User: How can a nanobody grip a surface rich in arginine and lysine, with acidic and hydrophobic patches among them? The target is a bacterial DUF1508 domain-containing protein.

Target: MVETLILISEDAHSTVAIIPEDDGTIHRISYEVLIQNPYKYSESEFHHEVHVVRRNRTDLRIESYNIRRSKLLKRFGWGIHLNSNGKLALVGANSDEYQNLATTIATERAVRISAE

Starting nanobody: QVQLVESGGGLVQAGGSLRLSCAASGSISLIDRMGWYRQAPGKERELVAAITIVGITYYADSVKGRFTISRDNAKNTVYLQMNSLKPEDTAVYYCNFDTDLDASPSDPDGDYWGKGTPVTVSS

Structure prediction before any mutation:
């Protein structure tokens, strides 16, 4: 696995990490899973935990999901560190860790927010 | 473009009731989560209530026991029954529909907001 920092979107709404409100949104559940379990889940395990385990959505085709589309990266200022074992952790975009990783390991940009 | 239209707001005396509703003007596919938020002058917008497609509800502590959220999936409509209203409930109330499945390849980035309906509770 290539260690990678997934950077926030080029057009992200926030460059400062924001804790989502506890309001039942998928990005809040995603935040909870990753912040409470750093480096526990691969991407596929993460999608399963969020959608199947926590949201009981066995009807969704989660095998095609890509974490680079997450609102955490687009709107809430959270980068995602994929370590050499393929496990995920949140890294605030305004943190020293984010800046250090951005200059020392491979990077990929999150999906852009579409503008009308 | 899809627009959310709130209705049911207005002026009411303390202790009274209002029923807000919100529906989309146009066709929206699956709506995963519907919510109501409010914003009083000089304050940040705050969650009031939310309901998921599987019926799980969330309420702000300040409205628990007084407000009830419900949804009609066939009509893509969300309701907020507000009972025992207090002057502190005075705000503009906004509905929010979330169709974004997050990581989905459809990437529907569907995060729809209404323009708001004012609610004033007089003492």
């Amino acid at each position: 696995m290539v260690e990678t920092l997934i950077l926030i979107s080029e057009d992200a709404h926030s460059t400062v990490a924001i804790i989502p409100e506890d309001d039942g949104t998928i990005h809040r559940i995603s935040y909870e899973v990753l912040i409470q379990n750093p480096y526990k889940y691969s991407e596929s395990e993460f999608h399963h935990e969020v959608h199947v385990v926590r949201r009981n959505r066995t009807d969704l085709r989660i095998e095609s999901y890509n974490i680079r589309r997450s609102k955490l990266l687009k709107r809430f200022g959270w980068g995602i560190h994929l370590n050499s074992n393929g496990k995920l952790a949140l890294v605030g975009a305004n943190s020293d860790e984010y800046q250090n990783l951005a200059t020392t390991i491979a990077t990929e940009r999150a999906v852009r927010i579409s503008a009308e | 473009q899809v627009q959310l239209v709130e209705s049911g707001g207005g002026l009411v005396q303390a202790g009274g009731s209002l029923r807000l509703s919100c529906a989309a003007s146009g066709s929206i596919s699956l709506i995963d989560r519907m919510g109501w938020y409010r914003q009083a002058p000089g304050k940040e917008r705050e969650l009031v209530a939310a309901i998921t497609i599987v019926g799980i509800t969330y309420y702000a502590d300040s409205v628990k026991g007084r407000f009830t959220i419900s949804r009609d999936n066939a009509k893509n409509t969300v309701y907020l029954q507000m009972n025992s209203l207090k002057p502190e409930d005075t705000a503009v109330y906004y509905c929010n529909f979330d169709t974004d499945l997050d990581a989905s390849p459809s990437d529907p980035d569907g995060d729809y907001w209404g323009k708001g309906t004012p609610v004033t509770v007089s003492s």

Model: It has to balance charge pairing, hydrogen bonds and shape. All structures and binding outcomes here are computed predictions, not measurements. Numbering runs sequentially along each chain, and replacements are always in the binder.

User: What about Asp98Leu, Asp102Asn and Asp111Asn in CDR3?

Model: Asp98 pairs with target Lys71 and Asp111 with Arg75, while Asp102 grazes Ile26, Arg69 and Ser70. This candidate ranks far lower than the start and has no reliable pose. Removing negative charge beside a basic surface probably costs it.

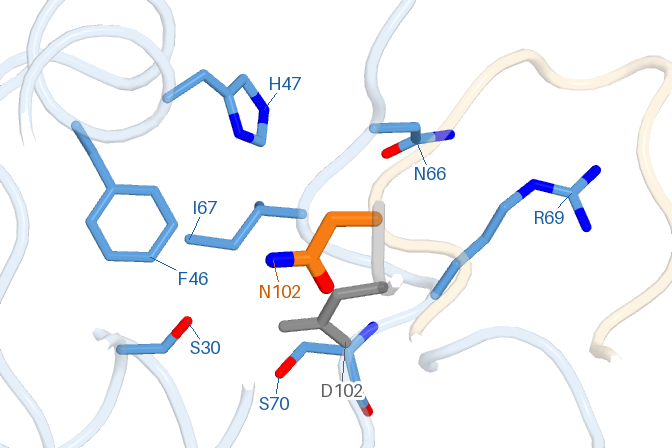
Asp102Asn near target Asn66, Arg69 and Ser70, with the old side chain gray, the new orange and target residues blue. Throughout, dashed lines are the polar contacts of just the one model drawn; the discussion ignores those that don't recur across predictions.

User: And Leu30Phe, Asp32Ala and Asp100Arg?

Model: In CDR1, Leu30 has no steady partner and Asp32 pairs with target Arg55 and Arg57; CDR3's Asp100 brushes Ile26. The set is predicted to be very harmful. Docking becomes uncertain, plausibly through lost salt bridges and added positive charge.

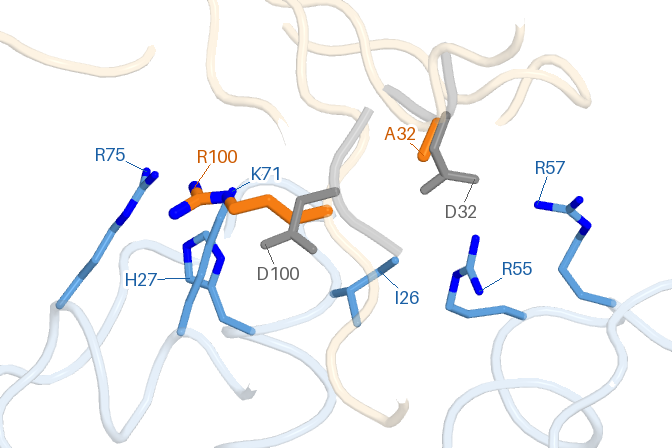
Asp100Arg and Asp32Ala on the earlier pose, near target Ile26, Arg55 and Arg57.

User: Leu30Phe with Ala103Tyr and Pro105Ala?

Model: Leu30 lacks a stable contact, while CDR3's Ala103 rests on target Tyr65 and Pro105 on Arg69. Predicted binding is much weaker, with no dependable pose. Tyrosine may be too bulky here.

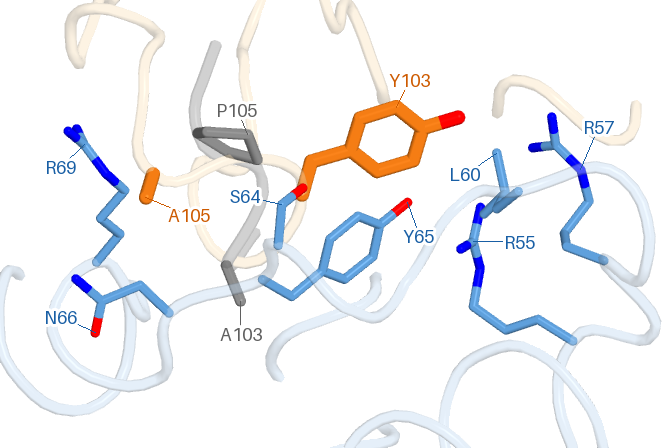
Ala103Tyr and Pro105Ala near target Tyr65 and Arg69.

User: What of Ala50Leu, Leu101Thr and Pro105Ser?

Model: Ala50 in CDR2 grazes target Asp23, Leu101 has no steady partner, and Pro105 lies against Arg69. This candidate ranks far higher and becomes the current lead. Thr101 hydrogen-bonds to the target's Arg69 backbone and packs against Lys71, while Leu50 and Ser105 make only glancing contact.

The pose shifts: binder Asp98 gains target Arg75, Asp32 trades Arg57 for Ile26, and framework Tyr37 and Leu47 release Asp23. Threonine's hydroxyl is a plausible contributor, though no replacement is isolated.

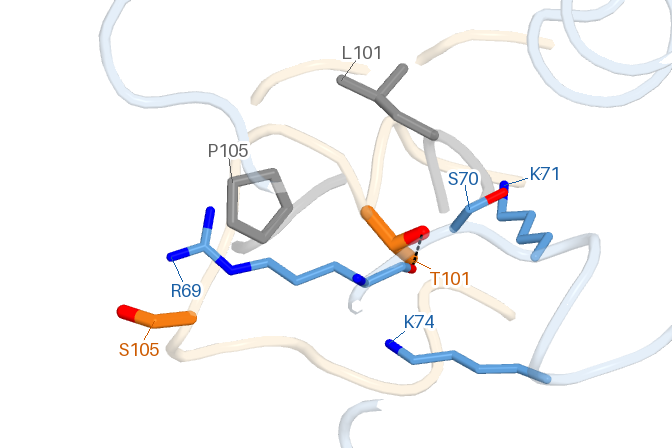
Leu101Thr and Pro105Ser near target Arg69 and Lys71, with the old binder laid onto the new pose.

User: From there, Ile56Val, Thr99Val and Asp102Arg?

Model: CDR2's Ile56 skims target Asp23 and Gly24, and Thr99's backbone bonds to Lys71. Asp102 contacts His51, Tyr65, Asn66 and Arg69. Predicted binding falls far below the current lead's, without a credible pose. An arginine near target Arg69 may be repelled.

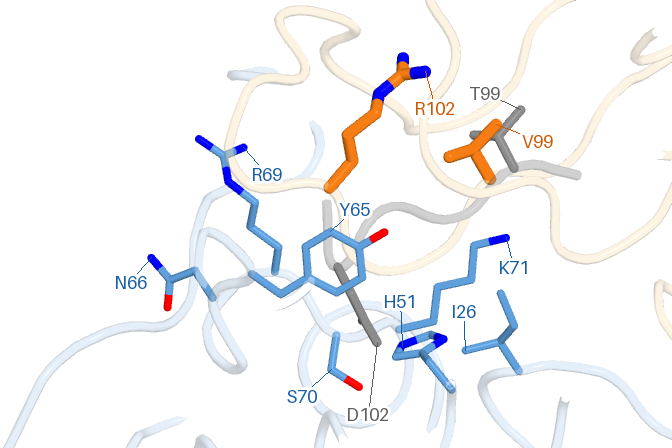
Asp102Arg and Thr99Val near target His51, Arg69 and Lys71.

User: How about Asp32Tyr and Arg33Met in CDR1?

Model: Asp32 touches target Thr25, bonds to Ile26's backbone and pairs with Arg55; Arg33 pairs with Asp23 and touches Thr25. The pair is predicted to be very harmful. No clear pose emerges, perhaps because complementary charges disappear.

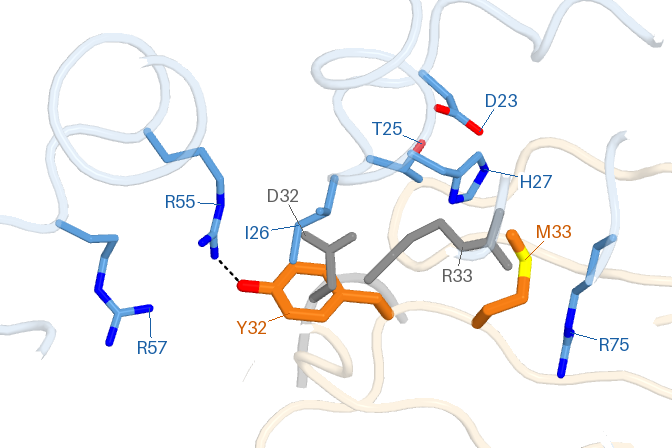
Asp32Tyr and Arg33Met near target Asp23, Ile26 and Arg55.

User: Asp98Tyr and Asp100Met?

Model: Asp98 bridges target Lys71 and Arg75, while Asp100 contacts Ile26 and hydrogen-bonds to Tyr65. The candidate ranks much lower and its placement is uncertain. Neutral side chains cannot form salt bridges, which likely matters here.

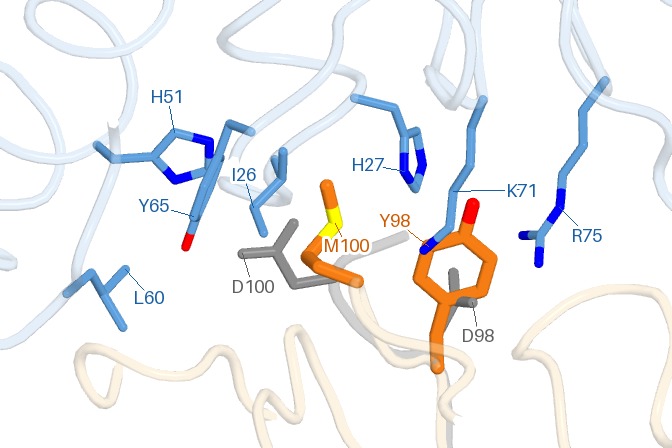
Asp100Met and Asp98Tyr on the earlier pose, near target Tyr65, Lys71 and Arg75.

User: Arg33Phe, Asp100Gln and Ser105Asn?

Model: Arg33 engages target Asp23 and Thr25, Asp100 meets Ile26 and Tyr65, and Ser105 brushes Arg69. Predicted binding is far weaker, with no trustworthy pose. Losing the pairing with Asp23 may contribute.

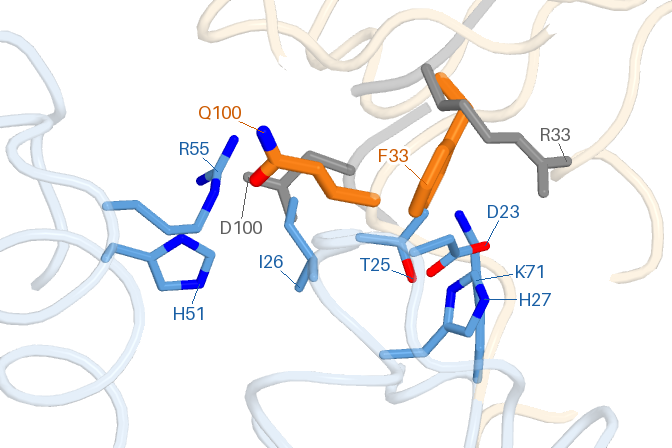
Asp100Gln and Arg33Phe on the earlier pose, near target Asp23, Thr25 and Ile26.

User: What happens with Val54Glu and Thr101Val?

Model: CDR2's Val54 grazes target Arg55; Thr101 bonds to Arg69's backbone and leans on Lys71. Together the replacements are predicted to be very harmful. Glu54 gains a salt bridge to target Arg57, but Val101 makes only faint contact, and binder Pro108 and Asp109 leave target Ile113. Valine resembles threonine without the hydroxyl, suggesting that group matters, although Glu54 could share responsibility.

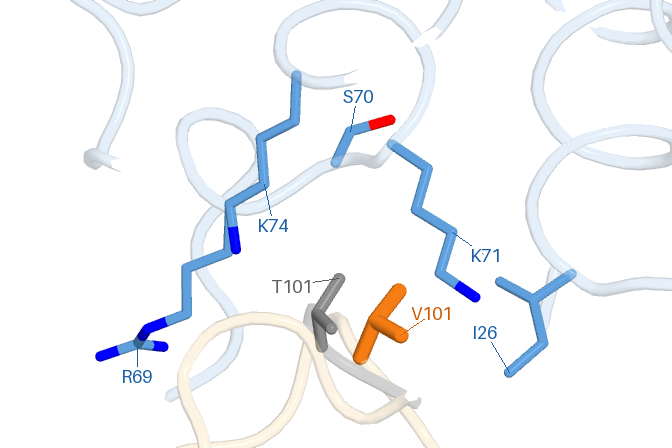
Thr101Val near target Ile26, Arg69 and Lys71.

User: Arg33Tyr, Asp98Glu and Ser105Gly?

Model: Arg33 pairs with target Asp23, Asp98 with Lys71 and Arg75, and Ser105 skims Arg69. This ranks far lower, with docking unresolved. Glutamate preserves the charge, so its extra length, the lost arginine or glycine's flexibility could be responsible.

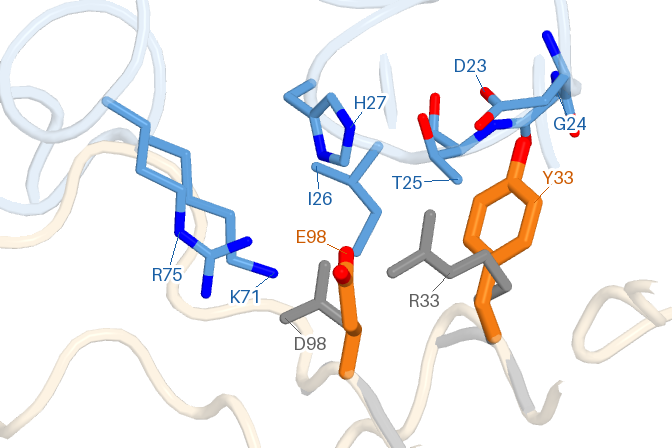
Arg33Tyr and Asp98Glu on the earlier pose, near target Asp23, Lys71 and Arg75.

User: And Ile53Phe, Val54Ile and Asp102Ser?

Model: Both CDR2 residues graze target Arg55, and Ile53 also Arg57. Asp102 contacts His51 and Tyr65, and its backbone bonds to Asn66 and Arg69. Predicted binding is stronger, making this the current lead.

Phe53 packs against target Arg57, Ile54 brushes Gly24, and Ser102 keeps the backbone bonds. Binder Leu30 gains target Ile26 and Leu60, while Asp32 loses Arg55 and Asp100 loses Tyr65. Better packing, including an aromatic ring against arginine, may outweigh those losses.

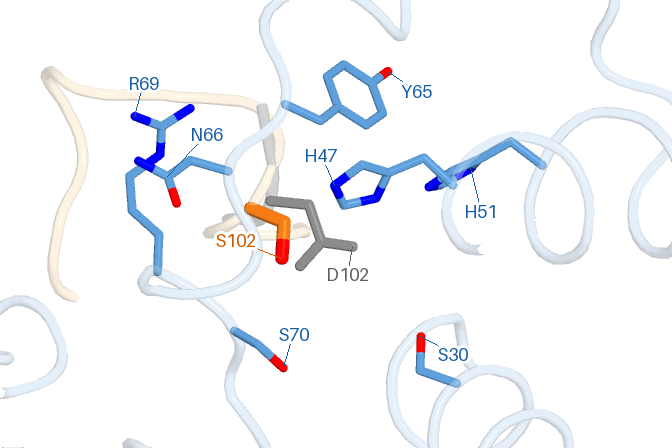
Asp102Ser near target His51, Asn66 and Arg69.

User: Next, Asp32Glu, Phe53Leu and Ser104Asn?

Model: Asp32 fits against target Thr25 and Ile26, Phe53 against Arg57, and Ser104's backbone bonds to Arg69. The candidate ranks much lower and lacks a convincing pose. The charge is unchanged, so altered shape is a likely cause.

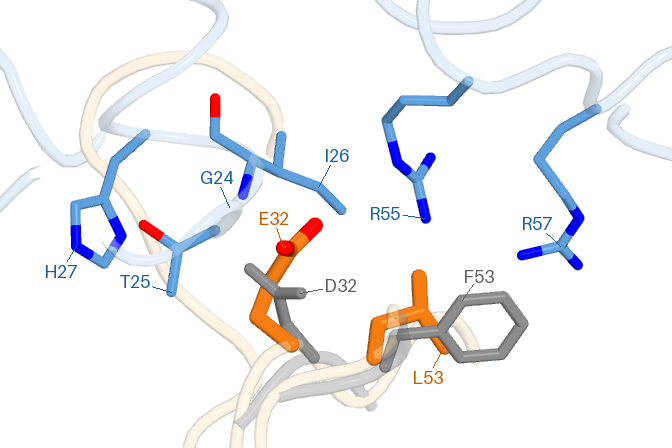
Asp32Glu and Phe53Leu on the earlier pose, near target Thr25, Ile26 and Arg57.

User: Leu30Asn, Ser102Glu and Ala103Ile?

Model: Leu30 now touches target Ile26, Leu60 and Tyr65; Ser102 bonds through its backbone to Asn66 and Arg69; Ala103 rests on Tyr65. Predicted binding weakens greatly. Glu102 adds hydrogen bonds to target Tyr65 and Ser70, and Ile103 reaches Ile62 and Ser64, but Asn30 has no steady partner. Lost hydrophobic packing may outweigh the additions.

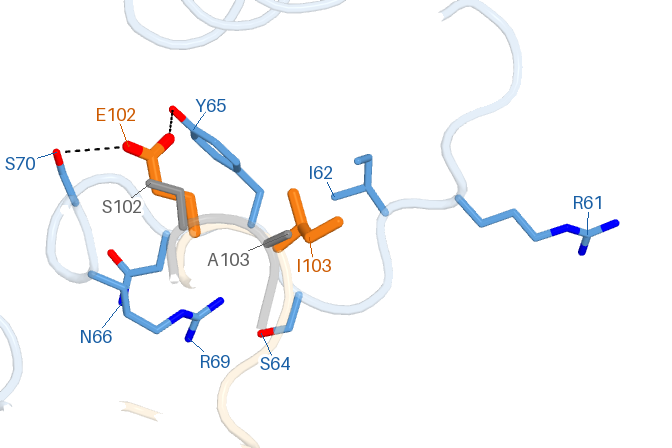
Ser102Glu and Ala103Ile near target Ile62, Tyr65 and Ser70.

User: Thr101Gln with Ala103Trp?

Model: Thr101 holds target Arg69 and Lys71, and Ala103 meets Tyr65. This pair is predicted to be strongly harmful. Trp103 reaches target His47, His51 and Leu60 through Ile62, but Gln101 merely rests on Arg69. The pose shifts, and the binder's backbone bonds to target Lys74 and Arg75 vanish. The added bulk may displace CDR3.

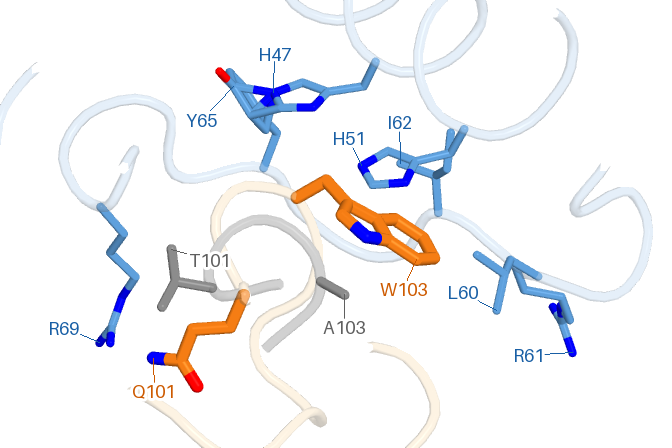
Ala103Trp and Thr101Gln near target His47, His51 and Arg69, with the old binder laid onto the new pose.

User: Thr99Ile with Ala103Ile?

Model: Thr99's backbone bonds to target Lys71, and Ala103 sits against Tyr65. The result ranks far lower. Ile99 keeps that bond and Ile103 adds target His47, His51 and Ile62, but the pose moves: binder Arg33 loses Asp23, and Thr101 loses its bond to Arg69's backbone. Filling space at position 103 may pull other contacts apart.

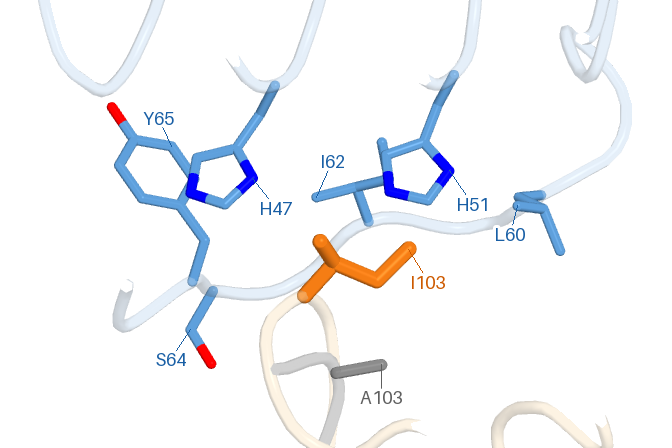
Ala103Ile near target His47, His51, Ile62 and Tyr65.

User: What about Thr52Ser and Ile56Val in CDR2?

Model: Both touch target Asp23, with Thr52 hydrogen-bonding to its backbone. The pair is predicted to be helpful and becomes the current lead. Ser52 keeps the bond; it, Val56 and Ile54 now pack against target Gly24, and binder Asp109 pairs with Arg75. Smaller side chains probably let the loops nestle closer.

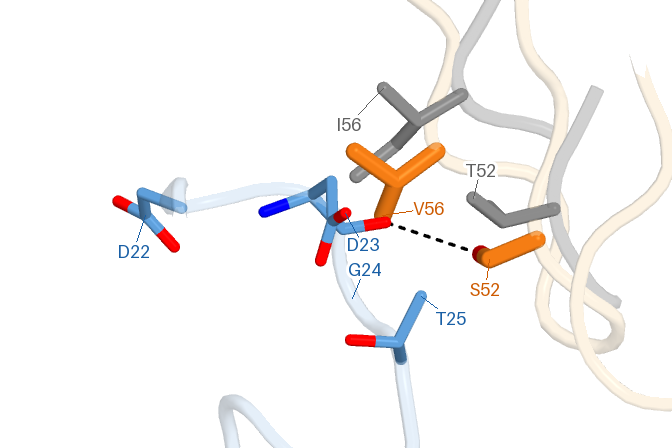
Thr52Ser and Ile56Val near target Asp23 and Gly24.

User: Which design ranks highest overall?

Model: That one, far above the start and with a confidently predicted interface. It carries Ala50Leu, Thr52Ser, Ile53Phe, Val54Ile, Ile56Val, Leu101Thr, Asp102Ser and Pro105Ser.

Final nanobody: QVQLVESGGGLVQAGGSLRLSCAASGSISLIDRMGWYRQAPGKERELVALISFIGVTYYADSVKGRFTISRDNAKNTVYLQMNSLKPEDTAVYYCNFDTDTSASSSDPDGDYWGKGTPVTVSS

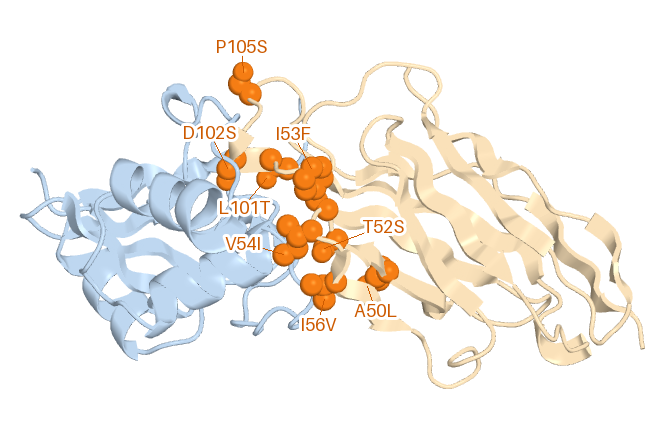
The final complex, with the target pale blue, the binder pale orange and side chains differing from the start as orange spheres.

User: So what does this target want?

Model: The predictions favor a CDR3 with aspartates at 98 and 109 facing the target's Lys71 and Arg75 patch, a small hydroxyl-bearing residue at 101 for Arg69's backbone, and backbone hydrogen bonds from 99, 102 and 104. Alanine suits position 103, against target Tyr65.

In CDR1 they favor hydrophobic Leu30 against target Leu60 and Tyr65, short Asp32 at Ile26's backbone, and positive Arg33 opposite Asp23. In CDR2 they favor compact residues at 52 and 56 beside target Asp23 and Gly24, and an aromatic at 53 against Arg57.

They disfavor bulk at 103, arginine at 100 or 102, and replacing Asp32, Arg33, Asp98 or Asp100. Because replacements came in groups, these preferences are inferences, but extra contacts repeatedly fail to compensate for disturbing existing ones.